# Tuning an antibody against a TIGR03085 family protein

The target is a TIGR03085 family metal-binding protein from Nesterenkonia.

Target sequence (residues cited without a prefix): MESTAARERHSLATALSQVSPDAPTLCEGWAARDLALHIVTRDRRPDALLSTQLPLLSGLGRRRLAPLEALSYDELVDRVAEGPGRGSPSSRRVVNDLMNSAEFYIHTEDVLRAQPAYSPQQKRPISEALRRKLWNQSTKTFFALAARKQRHRLTYRAPGFGPVTLGRRADPPAHIEGDVEDLVLWASGREGAAEVQLTAD

Starting antibody Fv (heavy chain H: and light chain L:, each numbered sequentially): VH: QVQLQQPGAELVQPGTSVRLSCKASGYISTEDEMHWVKQRPGQGLEWIGEIYPGDGKTNYNEKFKTKATLTVDKSSSTAYMQLSSLTSEDSAVYYCTREKEFFYGFDYWGQGTLVTVSA VL: DIQMTQSPASLSASVGETVTITCRASGNVSIKVAWYQQKQGKSPQLLVYNTDDLADGVPSRFSGSESGTQYSLKINSLQPEDFGSYYCQHHLNVPLTFGSGTKLELK

Co-folded model of the target and the binder:
Amino acid sequence: MESTAARERHSLATALSQVSPDAPTLCEGWAARDLALHIVTRDRRPDALLSTQLPLLSGLGRRRLAPLEALSYDELVDRVAEGPGRGSPSSRRVVNDLMNSAEFYIHTEDVLRAQPAYSPQQKRPISEALRRKLWNQSTKTFFALAARKQRHRLTYRAPGFGPVTLGRRADPPAHIEGDVEDLVLWASGREGAAEVQLTAD
Amino acid sequence: QVQLQQPGAELVQPGTSVRLSCKASGYISTEDEMHWVKQRPGQGLEWIGEIYPGDGKTNYNEKFKTKATLTVDKSSSTAYMQLSSLTSEDSAVYYCTREKEFFYGFDYWGQGTLVTVSA
Amino acid sequence: DIQMTQSPASLSASVGETVTITCRASGNVSIKVAWYQQKQGKSPQLLVYNTDDLADGVPSRFSGSESGTQYSLKINSLQPEDFGSYYCQHHLNVPLTFGSGTKLELK
């Protein structure tokens, strides 16, 4: 049985294959090629990616990433679908599922919802298993960060889940409603692409 | 690493006030919170209130609203709690503790100050 | 105010046993439940936050869980250093109420 993260990886690869390398994404400053390269780099050279974020190691990191940056867009998309490669241990698969399901969902929507022809009627369905993973991860991460950024104590409400309140107890209260996947997109910085309703108390 | 330093004991007279200090010997983020907790001998833990070092805003347990006043001095990384109109009911250990941003748990605790209100 | 009804008040157990301590919240606490251990004469120490996340340095024999409004702390294969008092607490609304505590004693 294919894991939730593996299914979402395939969704991302499919979405990338259907657009040009120059197509927009919801990630500001990234076209579809930039997003594909990001995923391949994280899969195959996380050490080099980390090195580029350190001032003294940035030159070394860029040298180690150059072979990946030379790949064609079609090669990058194939690598996104393939993932880290053969021989992934069971523990790596479990970690990949826990760490990557939300990321792959968000990045798939970064491609799909950024296209000029996108409309809410084209919103893809997601499994209940993925919906629960998105909720559980976000109540410990994105929802809290977004409440602090908004300077509001936010109550998140989605059908099928108990409400969750996050943010400083001293901040003014507000409510945000929508499907779990839209709340996650909103909280992760994709506000304009998310179908949510925010109301102040 | 954050360490919260509190004086070990304070002996005080009824009807007076005392100001308890809690000095952080590490970095205190403006996004962290400082909390105060009371524990009477042989008793459980009682939450007193919180203060946000970034803007000085406070929330109090209603039970302590007229008893305790929380302040913070960011330049010295020190939180304070003043207890007023002391009675024997105020004899307890008072802890300062930190709630890290996004954490929702008290991860660092001072060693506590034993306040004894003598007759 | 949200109350945390903790049980049992005391518990005797032997080394190697598995024990469970529970707290029932009187309302929705949005998974913001923490668990603390306090050894005699010492400050409390955080064990679990956000219901089931272990604090740094806490052994994996400790785990937290929830079912509805009930929150549980489980200690697998009890060790001599685990006895002391345990408290739950919610972090949702002011006041941030603690449970009344559980004294875990070596049998």
């Amino acid at each position: 049985m294919e894991s939730t993260a593996a299914r979402e990886r395939h969704s991302l690869a499919t979405a990338l294959s259907q657009v040009s390398p120059d197509a927009p994404t919801l990630c500001e400053g990234w076209a579809a090629r930039d997003l594909a390269l990001h995923i391949v780099t994280r899969d195959r050279r996380p050490d080099a990616l980390l090195s580029t974020q350190l001032p003294l190691l940035s030159g070394l990191g860029r040298r180690r990433l150059a072979p990946l940056e030379a790949l064609s867009y079609d090669e990058l998309v194939d690598r996104v679908a393939e993932g880290p490669g053969r021989g992934s241990p069971s523990s790596r698969r479990v970690v990949n599922d826990l760490m990557n399901s939300a990321e792959f969902y968000i990045h798939t929507e970064d491609v799909l919802r950024a296209q000029p022809a996108y409309s809410p009627q084209q919103k893809r369905p997601i499994s209940e298993a993925l919906r629960r993973k998105l909720w559980n991860q976000s109540t410990k991460t994105f929802f809290a960060l977004a409440a602090r950024k908004q300077r509001h104590r936010l109550t998140y409400r989605a059908p099928g889940f108990g409400p969750v309140t996050l943010g400083r107890r001293a901040d003014p209260p507000a409510h945000i409603e929508g499907d779990v996947e839209d709340l996650v997109l909103w909280a992760s910085g994709r506000e304009g692409a998310a179908e949510v309703q925010l109301t102040a108390d | 690493q954050v360490q919260l330093q509190q004086p070990g004991a304070e002996l005080v007279q009824p009807g007076t006030s005392v100001r308890l200090s809690c000095k952080a010997s590490g970095y205190i983020s403006t996004e962290d919170e400082m909390h105060w907790v009371k524990q009477r001998p042989g008793q459980g833990l009682e939450w007193i209130g919180e203060i946000y070092p970034g803007d000085g805003k406070t929330n109090y347990n209603e039970k302590f609203k007229t008893k305790a006043t929380l302040t913070v001095d960011k330049s010295s990384s020190t939180a304070y709690m003043q207890l007023s109109s002391l009675t024997s009911e105020d004899s307890a250990v008072y802890y300062c503790t930190r709630e890290k941003e996004f954490f929702y748990g008290f991860d660092y605790w001072g060693q506590g100050t034993l306040v004894t209100v003598s007759a | 105010d949200i109350q945390m009804t903790q049980s049992p008040a005391s518990l005797s157990a032997s080394v190697g046993e598995t024990v469970t301590i529970t707290c029932r919240a009187s309302g929705n606490v949005s998974i913001k439940v923490a668990w603390y251990q306090q050894k005699q004469g010492k400050s409390p120490q955080l064990l679990v936050y956000n219901t089931d996340d272990l604090a740094d340095g806490v052994p994996s024999r400790f785990s937290g869980s929830e079912s509805g409004t009930q929150y549980s702390l489980k200690i697998n294969s009890l060790q001599p250093e685990d006895f002391g008092s345990y408290y739950c607490q919610h972090h949702l609304n002011v006041p941030l109420t603690f449970g009344s505590g559980t004294k875990l004693e070596l049998k």

All structures and binding effects here are a model's predictions, not measurements.

## Trial 1: H:Y52L + L:N93D

Q: What is the verdict on H:Y52L + L:N93D: help, hindrance or neither?

A: Neither, by prediction. In CDR-H2, tyrosine lies against R168 and A170 and hydrogen-bonds to the R169 backbone, whereas leucine only grazes R168. In CDR-L3, aspartate turns a hydrogen bond with R153 into a salt bridge. Loss and gain may cancel. The starting sequence remains the working design.

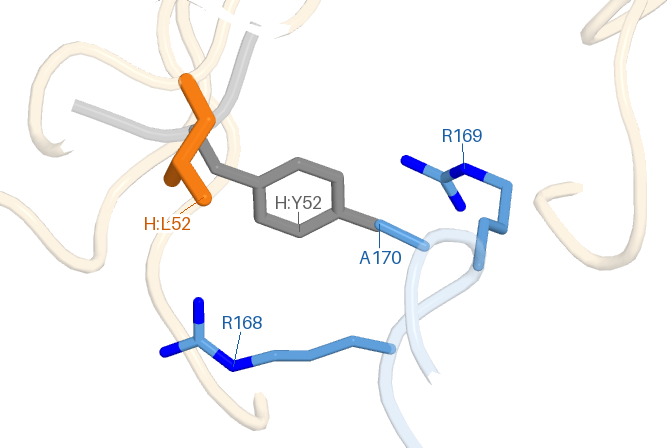
H:Y52L near R168, R169 and A170, with the old side chain gray, the new one orange and target residues blue. Dashes in these pictures mark polar contacts in a single prediction; the discussion ignores those that don't recur across predictions.

## Trial 2: L:L92N

Q: Does L:L92N improve, impair or maintain binding?

A: It likely improves it. This CDR-L3 position keeps its backbone hydrogen bond to R153 but stops resting on T165, and L:K32 leaves L166. These contacts do not explain the gain. L:N92 joins the working design.

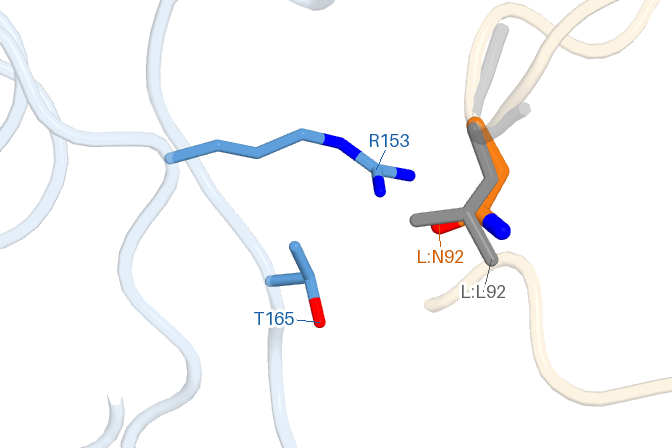
L:L92N with target R153 and T165.

## Trial 3: H:D55S + H:E99S

Q: If we swap in H:D55S + H:E99S, does the binder hold on any differently?

A: Yes, its predicted hold is far weaker, and both are discarded. H:D55 in CDR-H2 forms a salt bridge with R168, and H:E99 in CDR-H3 with R169. With serines, the model cannot place the binder reliably. This arginine-rich loop probably needs acidic partners, though we cannot divide the blame.

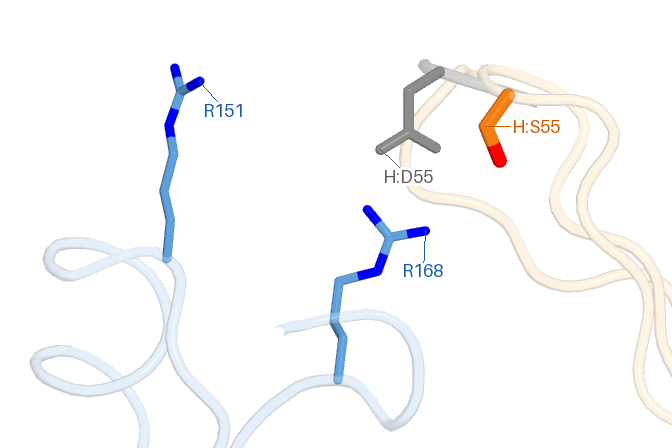
H:D55S with target R151 and R168.

## Trial 4: L:I31T + L:H91L

Q: Could L:I31T + L:H91L cost the binder some grip?

A: Yes, the modelled grip loosens, so neither stays. In CDR-L1, threonine loses isoleucine's contact with K140, while nearby L:N28 and L:S30 let go of P163 and V164. Position L:91 still bonds to R169 through its backbone. The CDR-L1 losses are suggestive, but neither replacement is tested alone.

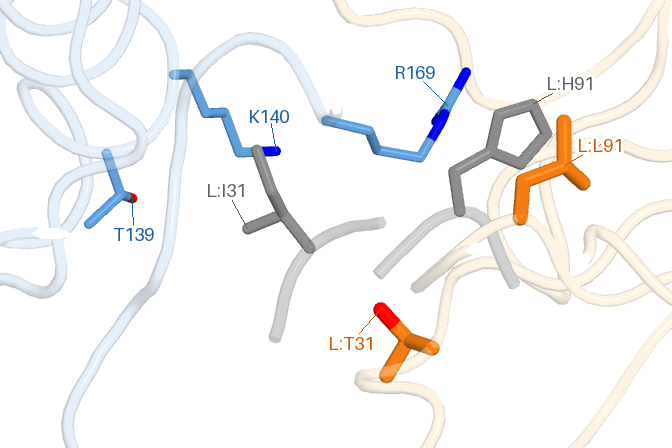
L:I31T and L:H91L with target T139, K140 and R169.

## Trial 5: L:I31Q

Q: Is L:I31Q worth making?

A: Probably not; binding is predicted to fall. Glutamine fails to rest on K140 as isoleucine does, L:D53 loses its salt bridge to that lysine, and L:S30 leaves V164. Isoleucine, which stays, may steady its neighbors by fitting against the lysine's hydrocarbon stem.

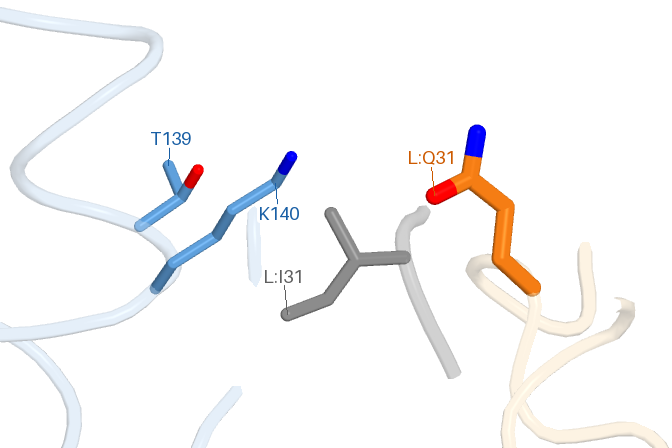
L:I31Q with target T139 and K140.

## Trial 6: H:E33G

Q: How does H:E33G change binding?

A: It leaves predicted binding about as it is. Glycine removes a CDR-H1 salt bridge to R169, and H:E31 loses one to R148. Perhaps H:E50 and H:E99, which also pair with R169, suffice. The working design is unchanged.

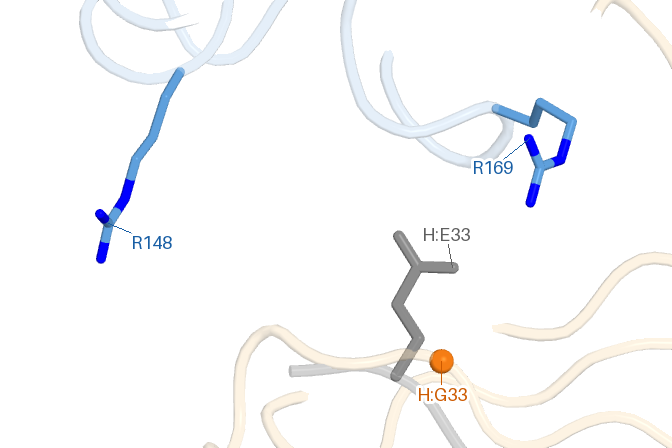
H:E33G with target R148 and R169.

## Trial 7: L:S30A

Q: Is L:S30A a help, a hindrance or neither?

A: Neither, the model suggests. Alanine sits against V164 just as serine does, so the hydroxyl seems dispensable at this CDR-L1 position. Serine stays.

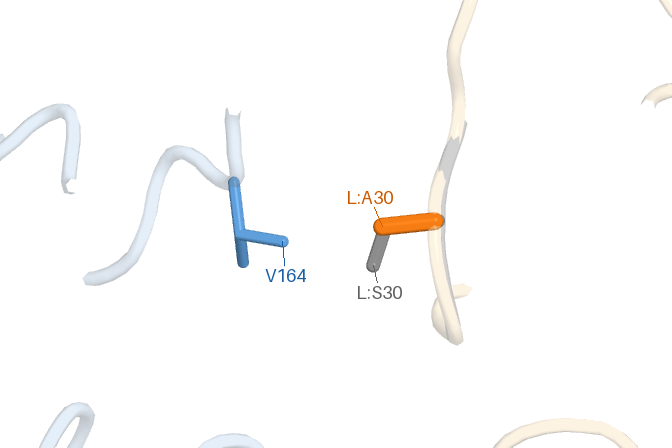
L:S30A with target V164.

## Trial 8: L:I31L

Q: What should we estimate for binding with L:I31L?

A: It is likely impaired severely, so isoleucine stays. Leucine loses the K140 contact, and a new one between L:V94 and R169 does not compensate. These isomers are similarly hydrophobic but branch at different carbons, so shape appears to be what matters.

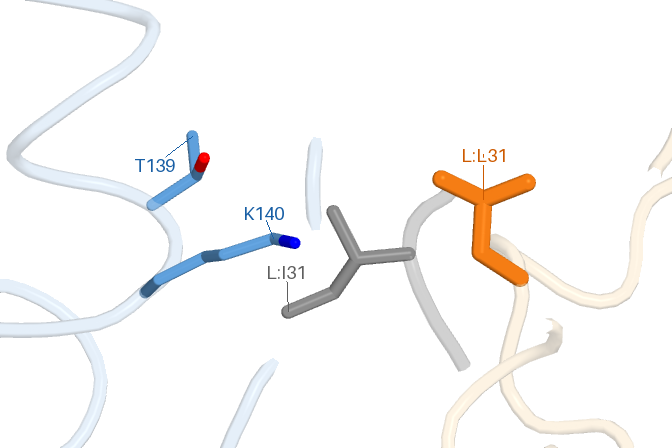
L:I31L with target T139 and K140.

## Trial 9: H:E33L + L:I31M

Q: Does the binder hold differently with H:E33L + L:I31M?

A: Yes, it is predicted to lose some hold, and both are dropped. Leucine merely brushes R169 where glutamate formed a salt bridge, and methionine does not settle on K140. Since H:E33G is tolerated, suspicion falls on L:I31M, though leucine's bulk could also contribute.

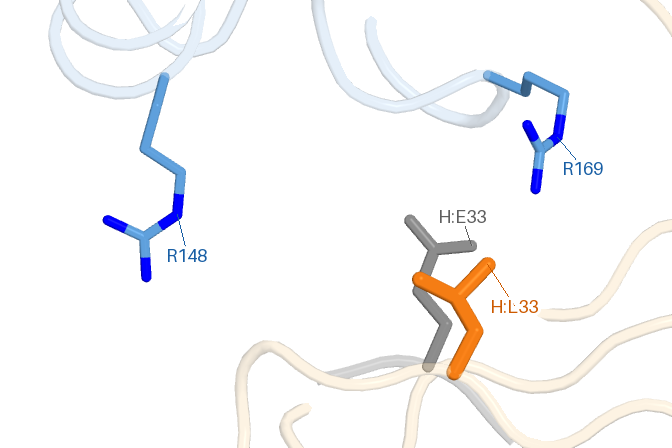
H:E33L with target R148 and R169.

## Trial 10: L:N50L

Q: Could L:N50L loosen the grip?

A: No, the computed grip tightens. Asparagine in CDR-L2 hardly reaches K140, while leucine lies against it and adds a hydrogen bond through its own backbone. H:Y104 gains a bond to the G167 backbone, though L:N92 loses its bond to R153. Closer nonpolar contact with the lysine plausibly helps here. L:L50 enters the working design.

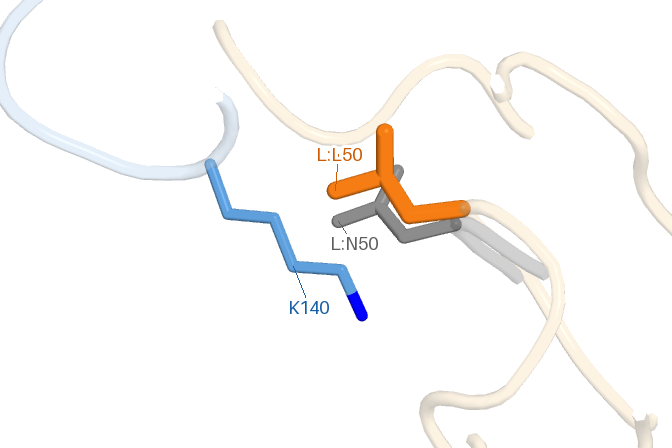
L:N50L with target K140.

## Trial 11: L:I31L + L:K32R

Q: How about L:I31L + L:K32R: worth it?

A: Probably not; a steep fall in binding is predicted, and neither is kept. Arginine preserves lysine's hydrogen bond to the T165 backbone, but leucine loses isoleucine's contacts, now with both T139 and K140. L:N28 and L:S30 also release the P163–T165 stretch. The result echoes L:I31L alone.

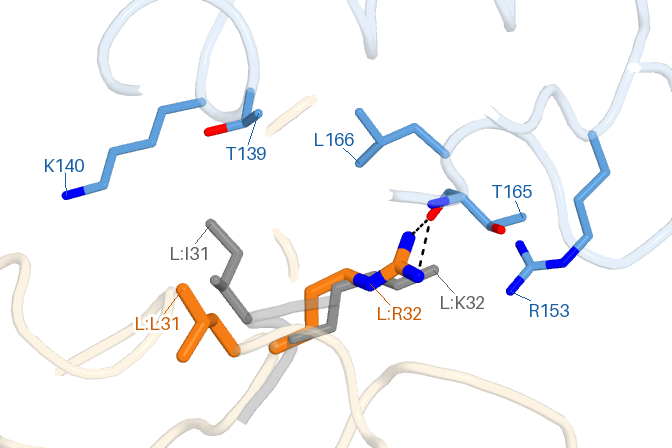
L:I31L and L:K32R with target T139, K140, R153, T165 and L166.

## Trial 12: L:K32R

Q: Briefly, what does L:K32R do on its own?

A: It erodes predicted binding, so lysine stays. Arginine keeps the T165 bond and adds contact with L166. However, L:S30 loses its bond to T165, L:I31 leaves T139, and L:L50 loses its bond to K140. The larger side chain may displace its neighbors.

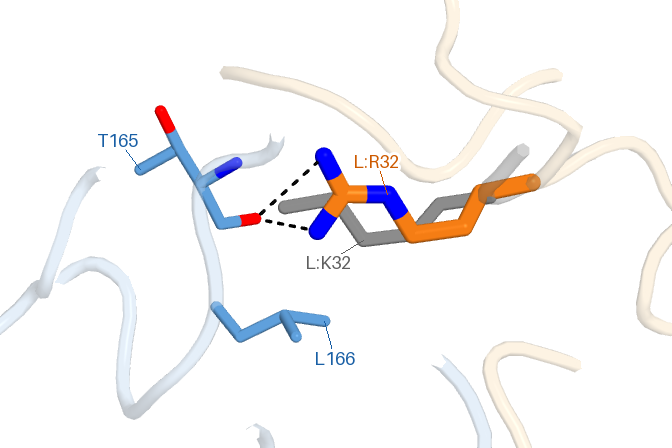
L:K32R with target T165 and L166.

## Trial 13: H:F103E

Q: What is the verdict on H:F103E?

A: Neither help nor hindrance is predicted. At this CDR-H3 position, neither phenylalanine nor glutamate makes lasting contact with the target, which fits the lack of effect. The working design keeps phenylalanine.

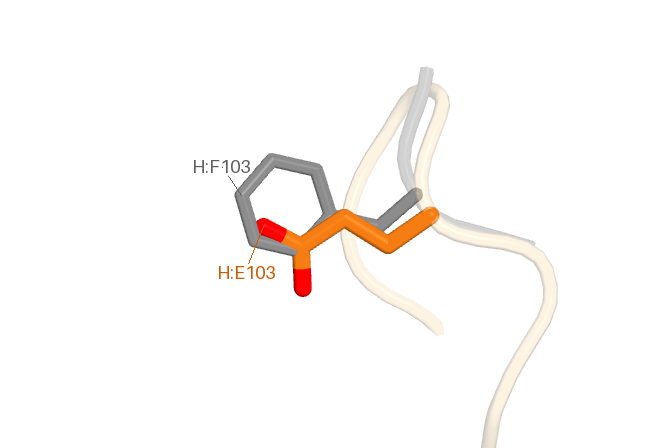
H:F103E, with no target residue near enough to draw.

## Trial 14: H:D55N + L:L50N

Q: Does H:D55N + L:L50N improve, impair or maintain binding?

A: It likely impairs it greatly, and both are set aside. Neutralizing H:D55 removes the R168 salt bridge, and H:Y52 loses its bond to the R169 backbone. Restored L:N50 scarcely meets K140, giving up leucine's contacts. Either could contribute, but both large drops involving H:D55 suggest that its charge matters.

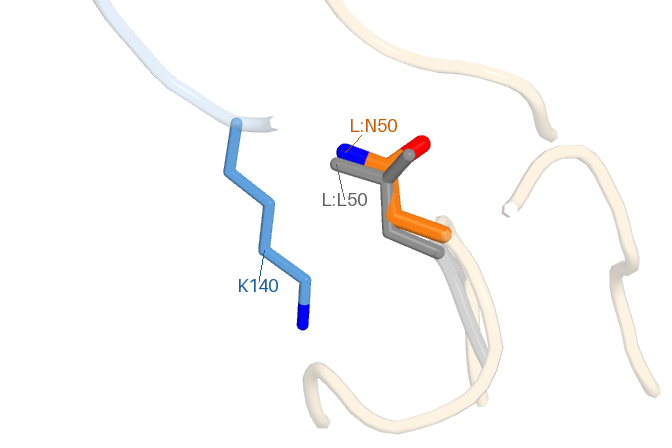
L:L50N with target K140.

## Trial 15: L:K32R + L:L50N

Q: If we swap in L:K32R + L:L50N, does the hold change?

A: Yes, the modelled hold weakens, so the working design stands. Position L:32 moves its hydrogen bond from the T165 backbone to that of T139 and touches L166, while L:I31 leaves T139. Asparagine again only skims K140. Arginine thus looks unhelpful with either residue at L:50.

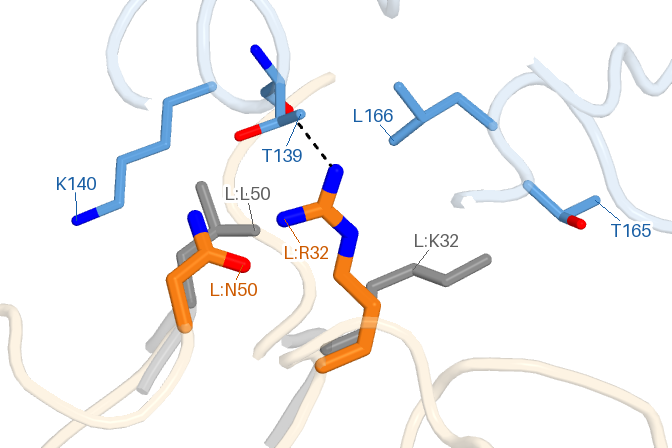
L:K32R and L:L50N with target T139, K140, T165 and L166.

## Trial 16: H:F103E + L:L50N

Q: Could H:F103E + L:L50N cost the binder some grip?

A: No, the predicted grip tightens. Where phenylalanine makes no lasting contact, H:E103 now forms a salt bridge with R148, hydrogen-bonds to the G167 backbone and nestles against A144 and G167. L:N50 lacks leucine's backbone bond but still touches K140, and H:Y104 shifts from L166 and G167 to bond with the K140 backbone.

H:F103E alone changes little, and L:L50N undoes an earlier gain, so the benefit seems to depend on the pairing, perhaps through a repositioned CDR-H3. Both enter the working design.

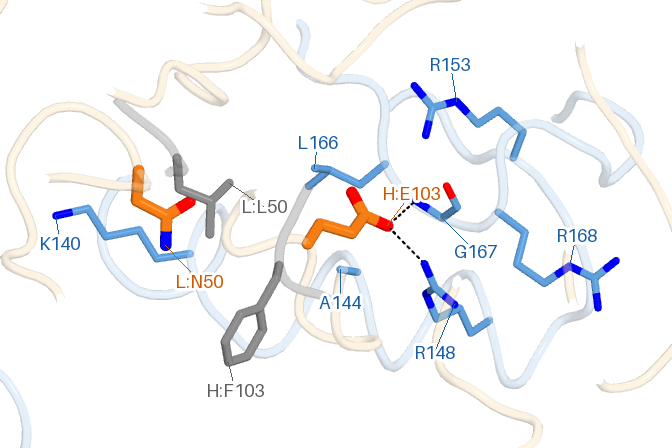
H:F103E and L:L50N with target K140, A144, R148, R153, L166, G167 and R168.

## Trial 17: H:K57Y

Q: Is H:K57Y worth making?

A: Probably not; weaker binding is expected, and lysine stays. Tyrosine keeps the CDR-H2 contact with A170 and removes a positive charge near R168. Farther away, H:E33 loses a salt bridge to R148 and H:E103 leaves A144, while H:E101 and H:F102 make new contacts on that helix. The local chemistry does not explain the decline.

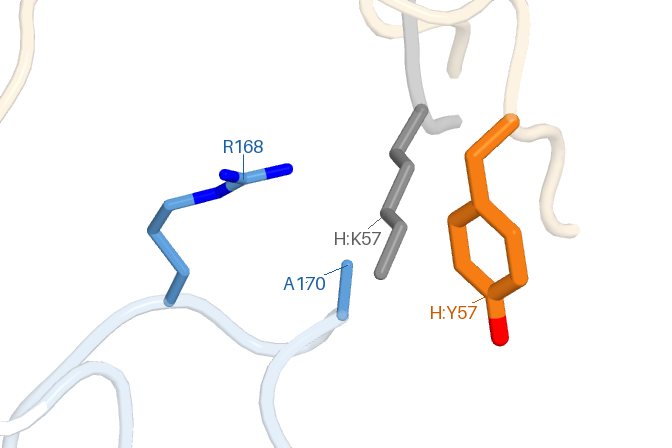
H:K57Y with target R168 and A170.

## What this target wants

The best design comes from trial 16. It carries H:F103E + L:L92N, with L:50 back to asparagine, and is predicted to bind far better than the start, with a confidently modelled interface.

Final sequence: VH: QVQLQQPGAELVQPGTSVRLSCKASGYISTEDEMHWVKQRPGQGLEWIGEIYPGDGKTNYNEKFKTKATLTVDKSSSTAYMQLSSLTSEDSAVYYCTREKEFEYGFDYWGQGTLVTVSA VL: DIQMTQSPASLSASVGETVTITCRASGNVSIKVAWYQQKQGKSPQLLVYNTDDLADGVPSRFSGSESGTQYSLKINSLQPEDFGSYYCQHHNNVPLTFGSGTKLELK

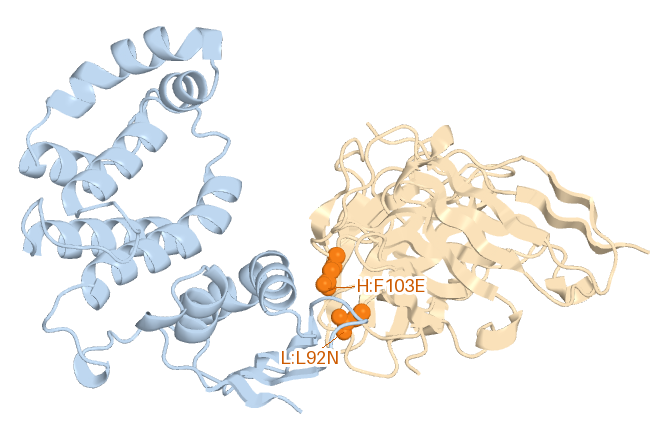
The final complex, with the target pale blue, the binder pale orange and side chains that differ from the start as orange spheres.

The predictions favor acidic side chains facing the target's basic residues: H:D55 at R168, H:E50 and H:E99 at R169, L:D52 and L:D53 at K140, and H:E103 at R148 when paired with L:N50. Not every salt bridge counts equally, since H:E33 can be lost at little predicted cost.

Along the light chain, they favor isoleucine's particular shape at L:31 against T139 and K140, lysine at L:32 beside L166, and asparagine at L:92, which in the final model bonds to R153, T165 and R169. Either serine or alanine suits L:30. At L:50, leucine is preferred with H:F103 and asparagine with H:E103, so these positions are best judged together.

They argue against replacing L:I31, even with leucine, against arginine at L:32 and against tyrosine at H:57. Neutralizing H:D55 or H:E99 also looks risky, although each is tested only alongside another replacement.